Student: What surface does this nanobody cover on its target, a VOC domain-containing protein?

Target: MTIRPFHVAFPVINLEETRYFYETILGCTVGRTSEHWIDFNLFGHQITAHLCSKNSHEVSVNLVDGKKVPVQHWGVILEMKEWQVLAEKLKASQITFVIEPYLRFKGEVGEQATMFFLDPSGNALEFKAFRDDQSIFAK

Starting nanobody: EVQLVESGGGLVQTGGSLRLSCTASGSISSIHSSGWYRQVPGTQYELVAGILNYGYITYEDSVKGRFTISRDNAKNTLYLQMNSLKPEDTGMYYCAGFDADSLRWSWGQGTQVTVSS

Predicted complex (target, then binder):
């Protein structure tokens, strides 16, 4: 049985700057739109930006490798080659990284590449890739 | 935590100009996303002009060509130059931004802009 697309919705402060980030920088295609929301195709998954009037609330954070990252984040586990291409594009675009692209657990079974960055509204994204995809759900 | 303080609002006649300033208590360079928002009585907040740390600028359609946003990191200040003002521009204007170091939104207290006929 094939895996169905994942769906997530998230709040944004402006749809135009959000579209620029997800479509132009991140490479999503745009789906349905309205004055109040935009659907994006994020590597085959549907994500939906919802316009909200004011973002004043605190964001819950955890420590990941000594850095504060928002607890709430989303992203895709990519093939390593695709992850590397995206990482170079994002570095060249001078977007805000919470954690810059690097390797975790180097030399170990669970070796993985990861990066955390922010969209224009402060939402966090994490993209990962594993050296060996059999490690994604390893114990 | 960065605090934002607006100034430069006031009463102006139609066709006039105002320059709003927003000064940050800390380094504005930690502000990932910054902009000017307005609330007209009885409406929700709308982004009037935004500027991202990598230079992308956006304007609400109704202010394009009349308003200019700029950011001076050396002075820790965000500006909104408002030209050719119309009565429809009347409202409370807020400076806001997302501080990437604290992972929090910061909002100013607002400055009133009133455009008379």
């Amino acid at each position: 049985m094939t895996i169905r697309p994942f769906h997530v919705a998230f709040p944004v402060i402006n749809l135009e700057e959000t579209r620029y980030f997800y479509e132009t920088i991140l490479g999503c295609t745009v789906g349905r739109t309205s004055e109040h929301w935009i659907d994006f195709n994020l590597f085959g998954h549907q994500i939906t930006a919802h316009l909200c009037s004011k973002n004043s609330h605190e964001v819950s954070v955890n420590l990941v490798d000594g850095k504060k990252v928002p607890v709430q984040h989303w992203g895709v586990i990519l093939e390593m080659k695709e992850w590397q291409v995206l990482a170079e594009k994002l570095k060249a675009s001078q977007i805000t990284f919470v954690i810059e692209p690097y390797l975790r657990f180097k030399g170990e079974v669970g070796e993985q590449a990861t990066m955390f960055f922010l969209d224009p509204s402060g939402n966090a994204l994490e993209f990962k890739a594993f050296r060996d995809d059999q490690s994604i759900f390893a114990k | 935590e960065v605090q934002l303080v607006e100034s430069g609002g006031g009463l102006v006649q139609t066709g006039g100009s105002l320059r709003l300033s927003c000064t940050a208590s800390g380094s504005i360079s930690s502000i990932h996303s910054s902009g000017w928002y307005r609330q007209v009585p009885g409406t929700q907040y709308e982004l009037v002009a935004g500027i991202l740390n990598y230079g992308y600028i956006t304007y609400e359609d109704s202010v394009k060509g009349r308003f200019t946003i700029s950011r001076d990191n050396a002075k820790n200040t965000l500006y909104l130059q408002m030209n050719s003002l119309k009565p429809e521009d009347t409202g409370m204007y807020y400076c806001a931004g997302f501080d990437a170091d604290s992972l929090r939104w910061s909002w100013g207290q607002g400055t009133q802009v009133t455009v008379s006929s």

Tutor: It covers a helical stretch with acidic and aromatic side chains (Glu16, Glu17, Tyr20), the loop around Thr96, and a strand and turn from Leu118 to Pro120. Numbering runs sequentially along each chain, not by an antibody scheme. Every structure and binding outcome here is computed, not measured.

Student: Taking the starting nanobody as the baseline, what about isoleucine in place of Asn53 and alanine in place of Thr58 in CDR2, with proline in place of Leu103 in CDR3?

Tutor: Predicted affinity is far lower. Asn53 hydrogen-bonds to the target's Thr96, Thr58 touches Glu16, and Leu103 nestles against Val61, Lys68, Val69 and Pro70. Isoleucine's side chain cannot hydrogen-bond, and proline constrains the backbone, but without a reliable pose the cause stays open.

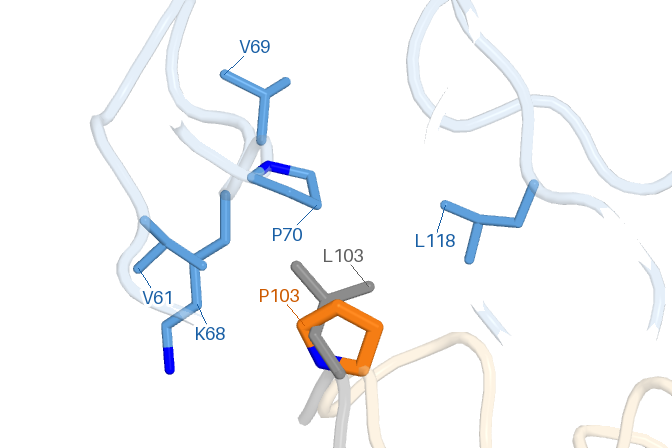
Proline in place of Leu103 near the target's Val61, Lys68, Val69 and Pro70, with the old side chain gray, the new orange and target residues blue. Only one of the repeated predictions is pictured each time, with dashes for its possible hydrogen bonds; the text follows the consensus of the predictions, so the two can differ.

Student: And valine in place of Tyr54, glutamine in place of Tyr56 and serine in place of Thr58, all in CDR2?

Tutor: This is predicted to be strongly deleterious, with no dependable binding geometry. Tyr54 lies against the target's Tyr20, Ile25, Gln94 and Ile95, and Tyr56 against Glu17 and Tyr20. Removing both rings plausibly sacrifices much packing.

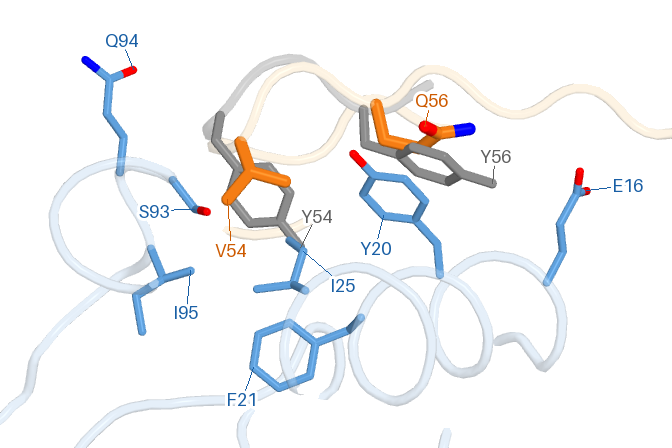
Valine in place of Tyr54 and glutamine in place of Tyr56, with the target's Tyr20, Ile25 and Ile95.

Student: What about valine in place of Tyr56, serine in place of Tyr59 and, in CDR3, tyrosine in place of Phe98?

Tutor: Predicted affinity is much lower, and the placement is uncertain. Tyr59 only grazes the target's Glu16, whereas Phe98 rests on Leu118 and Gly122. An added hydroxyl might fit poorly there, or the missing ring at 56 might matter more.

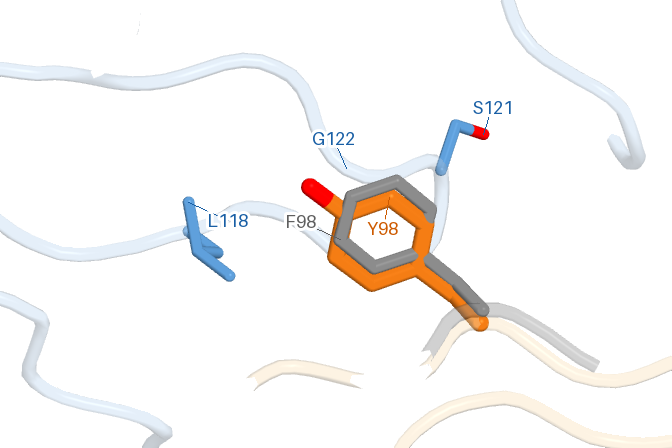
Tyrosine in place of Phe98, beside the target's Leu118 and Gly122.

Student: Suppose we have tryptophan in place of Tyr54, glycine in place of Tyr56 and arginine in place of Tyr59?

Tutor: The set is predicted to be highly deleterious, leaving no trustworthy pose. Tryptophan might crowd the site Tyr54 occupies, while glycine offers no side chain to cover the target's Tyr20.

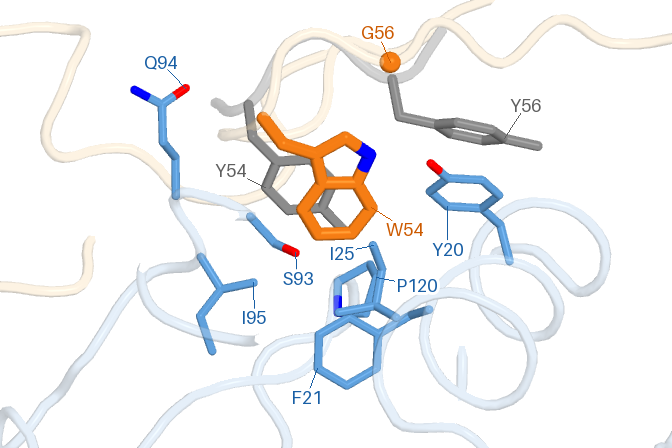
Tryptophan in place of Tyr54 and glycine in place of Tyr56, near the target's Tyr20, Phe21 and Ile25.

Student: How about methionine in place of Ser33 in CDR1, lysine in place of Thr58 and glutamine in place of Ala100 in CDR3?

Tutor: Predicted affinity is far lower. Ser33 hydrogen-bonds to the backbone of the target's Pro120, and Ala100 brushes Thr96 and Leu118. All three replacements are longer, so crowding is possible, but no clear pose emerges to show it.

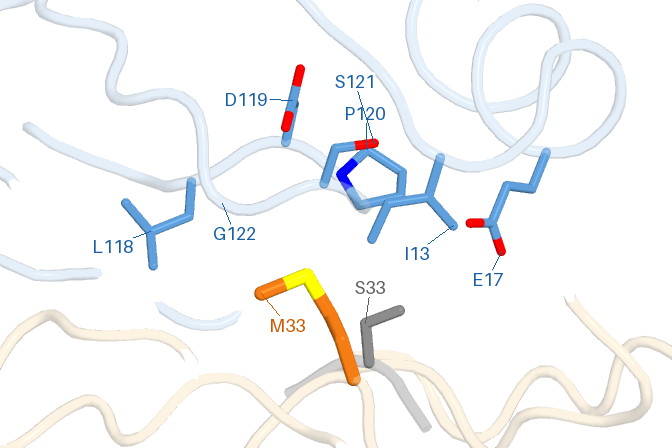
Methionine in place of Ser33, near the target's Glu17 and Pro120.

Student: And serine in place of Asn53 alone?

Tutor: That is predicted to be neutral. Serine's hydroxyl preserves the hydrogen bond to the target's Thr96, suggesting either small polar group serves, although the binder's Tyr54 loses contact with Tyr20. The starting design remains the baseline.

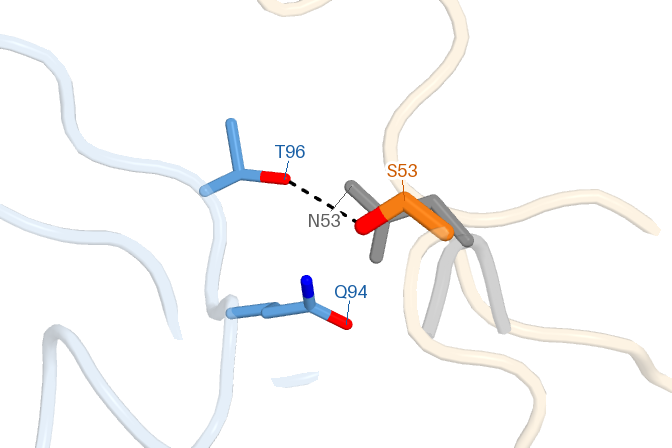
Serine in place of Asn53, with the target's Gln94 and Thr96.

Student: What does phenylalanine in place of Tyr56 do?

Tutor: Predicted affinity is higher, making this the baseline. The ring keeps the target's Glu17 and Tyr20 and adds Glu16. The binder's Thr58 gains Glu17, while its His32 loses Pro120 and a hydrogen bond to Asp119's backbone. Shedding the hydroxyl may let the ring settle better against the helix.

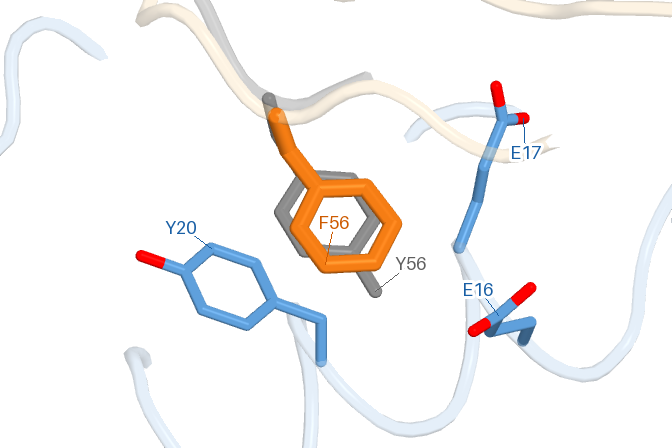
Phenylalanine in place of Tyr56, beside the target's Glu16, Glu17 and Tyr20.

Student: What about valine in place of Gly50, methionine in place of Leu52 and isoleucine in place of Tyr59, all in CDR2?

Tutor: Together they are predicted to be strongly deleterious. Gly50 just reaches the target's Glu17, and Leu52 contacts Glu17 and Pro120. Valine may be too bulky for a glycine site, though with the pose unresolved that is conjecture.

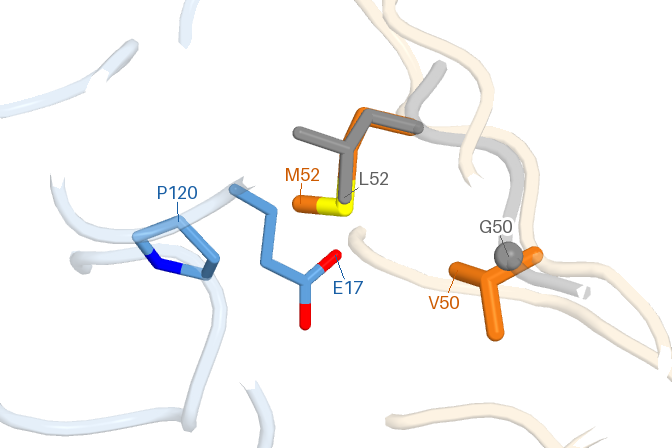
Methionine in place of Leu52 and valine in place of Gly50, near the target's Glu17 and Pro120.

Student: And lysine in place of Ser33, phenylalanine in place of Leu52 and serine in place of Asn53?

Tutor: This variant is predicted to be beneficial and becomes the baseline. Lys33 trades serine's Pro120 contacts for a salt bridge with the target's Glu17. Phe52 retains Glu17 and Pro120. Ser53 keeps the hydrogen bond Asn53 makes to Gln94's backbone in the previous baseline, and adds bonds to Thr96.

The pose shifts: the binder's Tyr54 gains Phe21, His32 regains Asp119 but leaves Thr96, Ser29 bonds to Thr96, and some framework contacts disappear. Charge pairing may help, but no single change can take the credit.

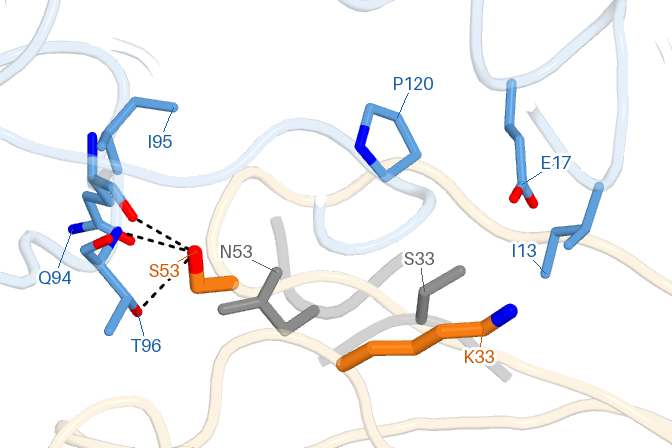
Serine in place of Asn53 and lysine in place of Ser33, with the target's Glu17, Gln94 and Thr96.

Student: What about asparagine in place of Thr58?

Tutor: Predicted affinity is essentially unchanged, so the baseline stands. Both polar side chains hydrogen-bond to the target's Glu17. A new salt bridge between the binder's Asp101 and the target's Lys67 brings no evident benefit.

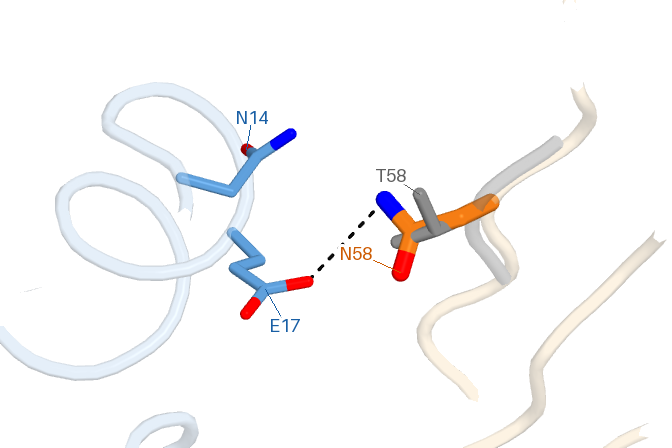
Asparagine in place of Thr58, near the target's Asn14 and Glu17.

Student: How about asparagine in place of His32, histidine in place of Tyr54 and tyrosine in place of Phe56?

Tutor: Predicted affinity is much lower, with no convincing pose. His32 contacts the target's Leu118 and Asp119, and Tyr54 covers Tyr20, Phe21, Ile25 and Ile95. A smaller, more polar ring may suit that hydrophobic patch poorly, and position 56 also undoes an earlier gain.

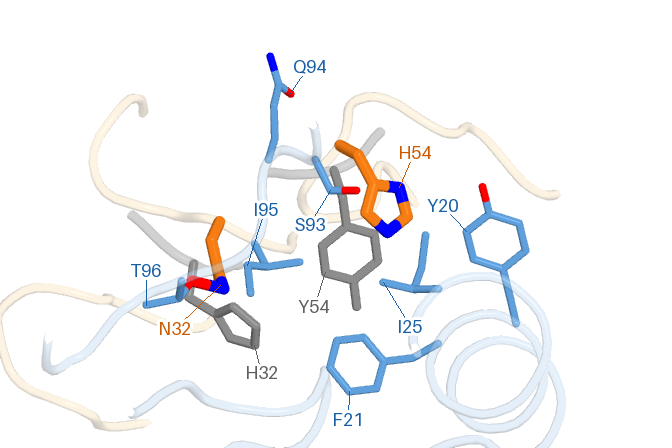
Histidine in place of Tyr54 and asparagine in place of His32, with the target's Tyr20, Phe21, Ile95 and Thr96.

Student: And arginine in place of Tyr54, plus glutamate in place of Ser102 and isoleucine in place of Arg104 in CDR3?

Tutor: These are predicted to be severely deleterious, and the complex is poorly defined. In the baseline, Ser102 skims the target's Lys68 and Arg104 has no stable partner. That makes a charge in Tyr54's hydrophobic site the likelier cause.

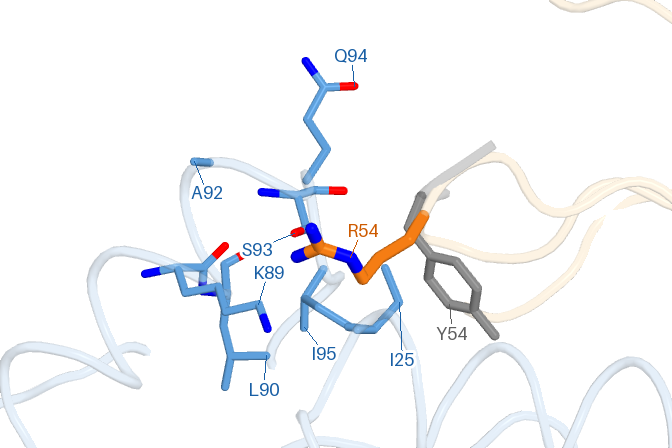
Arginine in place of Tyr54, overlaid on the baseline's pose, near the target's Ile25, Gln94 and Ile95.

Student: What about asparagine in place of Ser30 in CDR1?

Tutor: The change is predicted to be neutral and is not kept. Either residue only grazes the target's Thr96, so probably little is at stake.

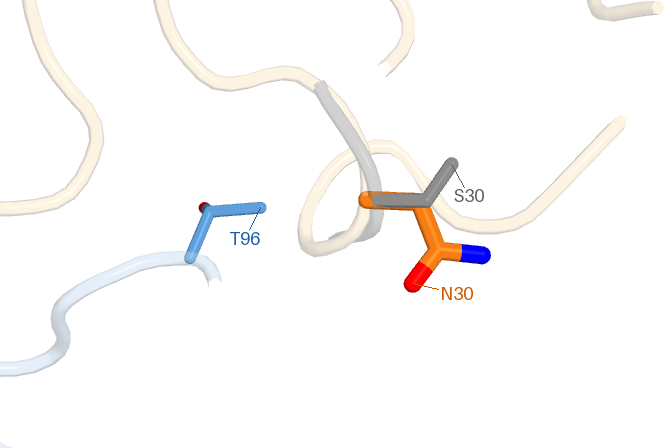
Asparagine in place of Ser30, near the target's Thr96.

Student: Suppose we have phenylalanine in place of Ile31, valine in place of Phe98 and aspartate in place of Leu103?

Tutor: Predicted affinity is far lower. Phe31, like isoleucine, just brushes the target's Thr96. Valine loses Phe98's contact with Leu118, while Asp103 leaves Lys68, Val69 and Pro70 for Leu118. The pose shifts, bringing the binder's Asp101 against the target's Val98. Shrinking one hydrophobic side chain and charging another probably undermines CDR3's packing.

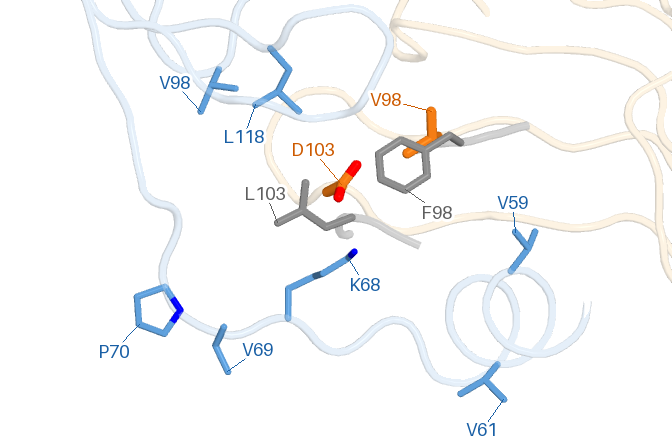
Aspartate in place of Leu103 and valine in place of Phe98, with the target's Lys68, Val69, Pro70 and Leu118.

Student: And asparagine in place of Ser30, threonine in place of Ile31 and alanine in place of Asp101?

Tutor: Predicted affinity is higher, and all three carry forward. Positions 30 and 31 still graze the target's Thr96. Asp101 has no steady partner, whereas alanine lightly touches the target's Phe97 and Val98. Removing a charge near those nonpolar residues might help, but the contacts do not explain the gain: the binder's Ser29 and Ser53 actually lose hydrogen bonds to Thr96.

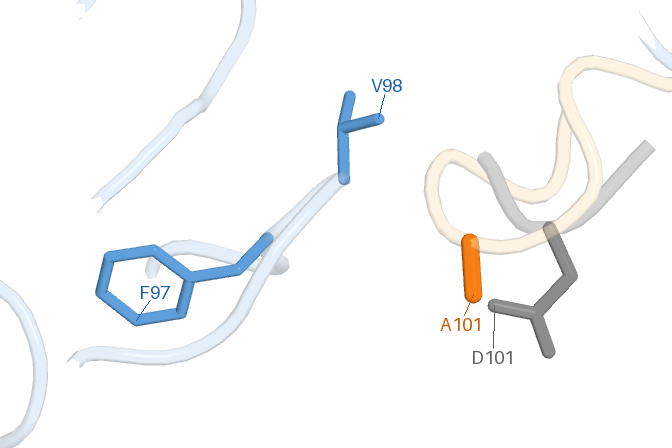
Alanine in place of Asp101, near the target's Phe97 and Val98.

Student: Which design is best overall?

Tutor: That last variant, with a confidently modelled interface and predicted affinity far higher than at the start. It carries Asn30, Thr31, Lys33, Phe52, Ser53, Phe56 and Ala101.

Final nanobody: EVQLVESGGGLVQTGGSLRLSCTASGSISNTHKSGWYRQVPGTQYELVAGIFSYGFITYEDSVKGRFTISRDNAKNTLYLQMNSLKPEDTGMYYCAGFDAASLRWSWGQGTQVTVSS

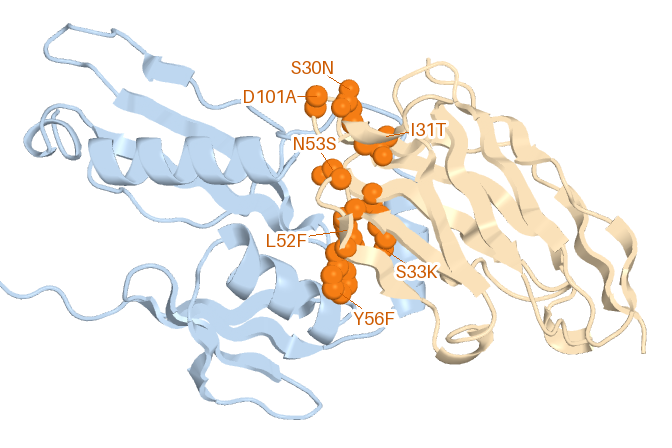
The final complex, with the target pale blue, the binder pale orange and side chains differing from the start as orange spheres.

Student: So what does this target want from a binder?

Tutor: The predictions favor an aromatic CDR2: Tyr54 on the target's Tyr20, Phe21, Ile25 and Ile95, Phe52 on Glu17 and Pro120, and Phe56 along the helix. Phenylalanine at 56 is the only change predicted to help alone.

Small polar side chains suit binder positions 53 and 58. His32 and Phe98 cover the target's Leu118, with His32 also bonding to Asp119's backbone, while Ala100 meets Thr96 and Leu103 meets Pro70. Lys33 belongs to a favorable combination, though its salt bridge is not among the final design's main contacts.

The predictions argue against replacing Tyr54, removing the ring at 56, or giving up Phe98 and Leu103. Those warnings all come from combined changes, so each individual penalty remains uncertain.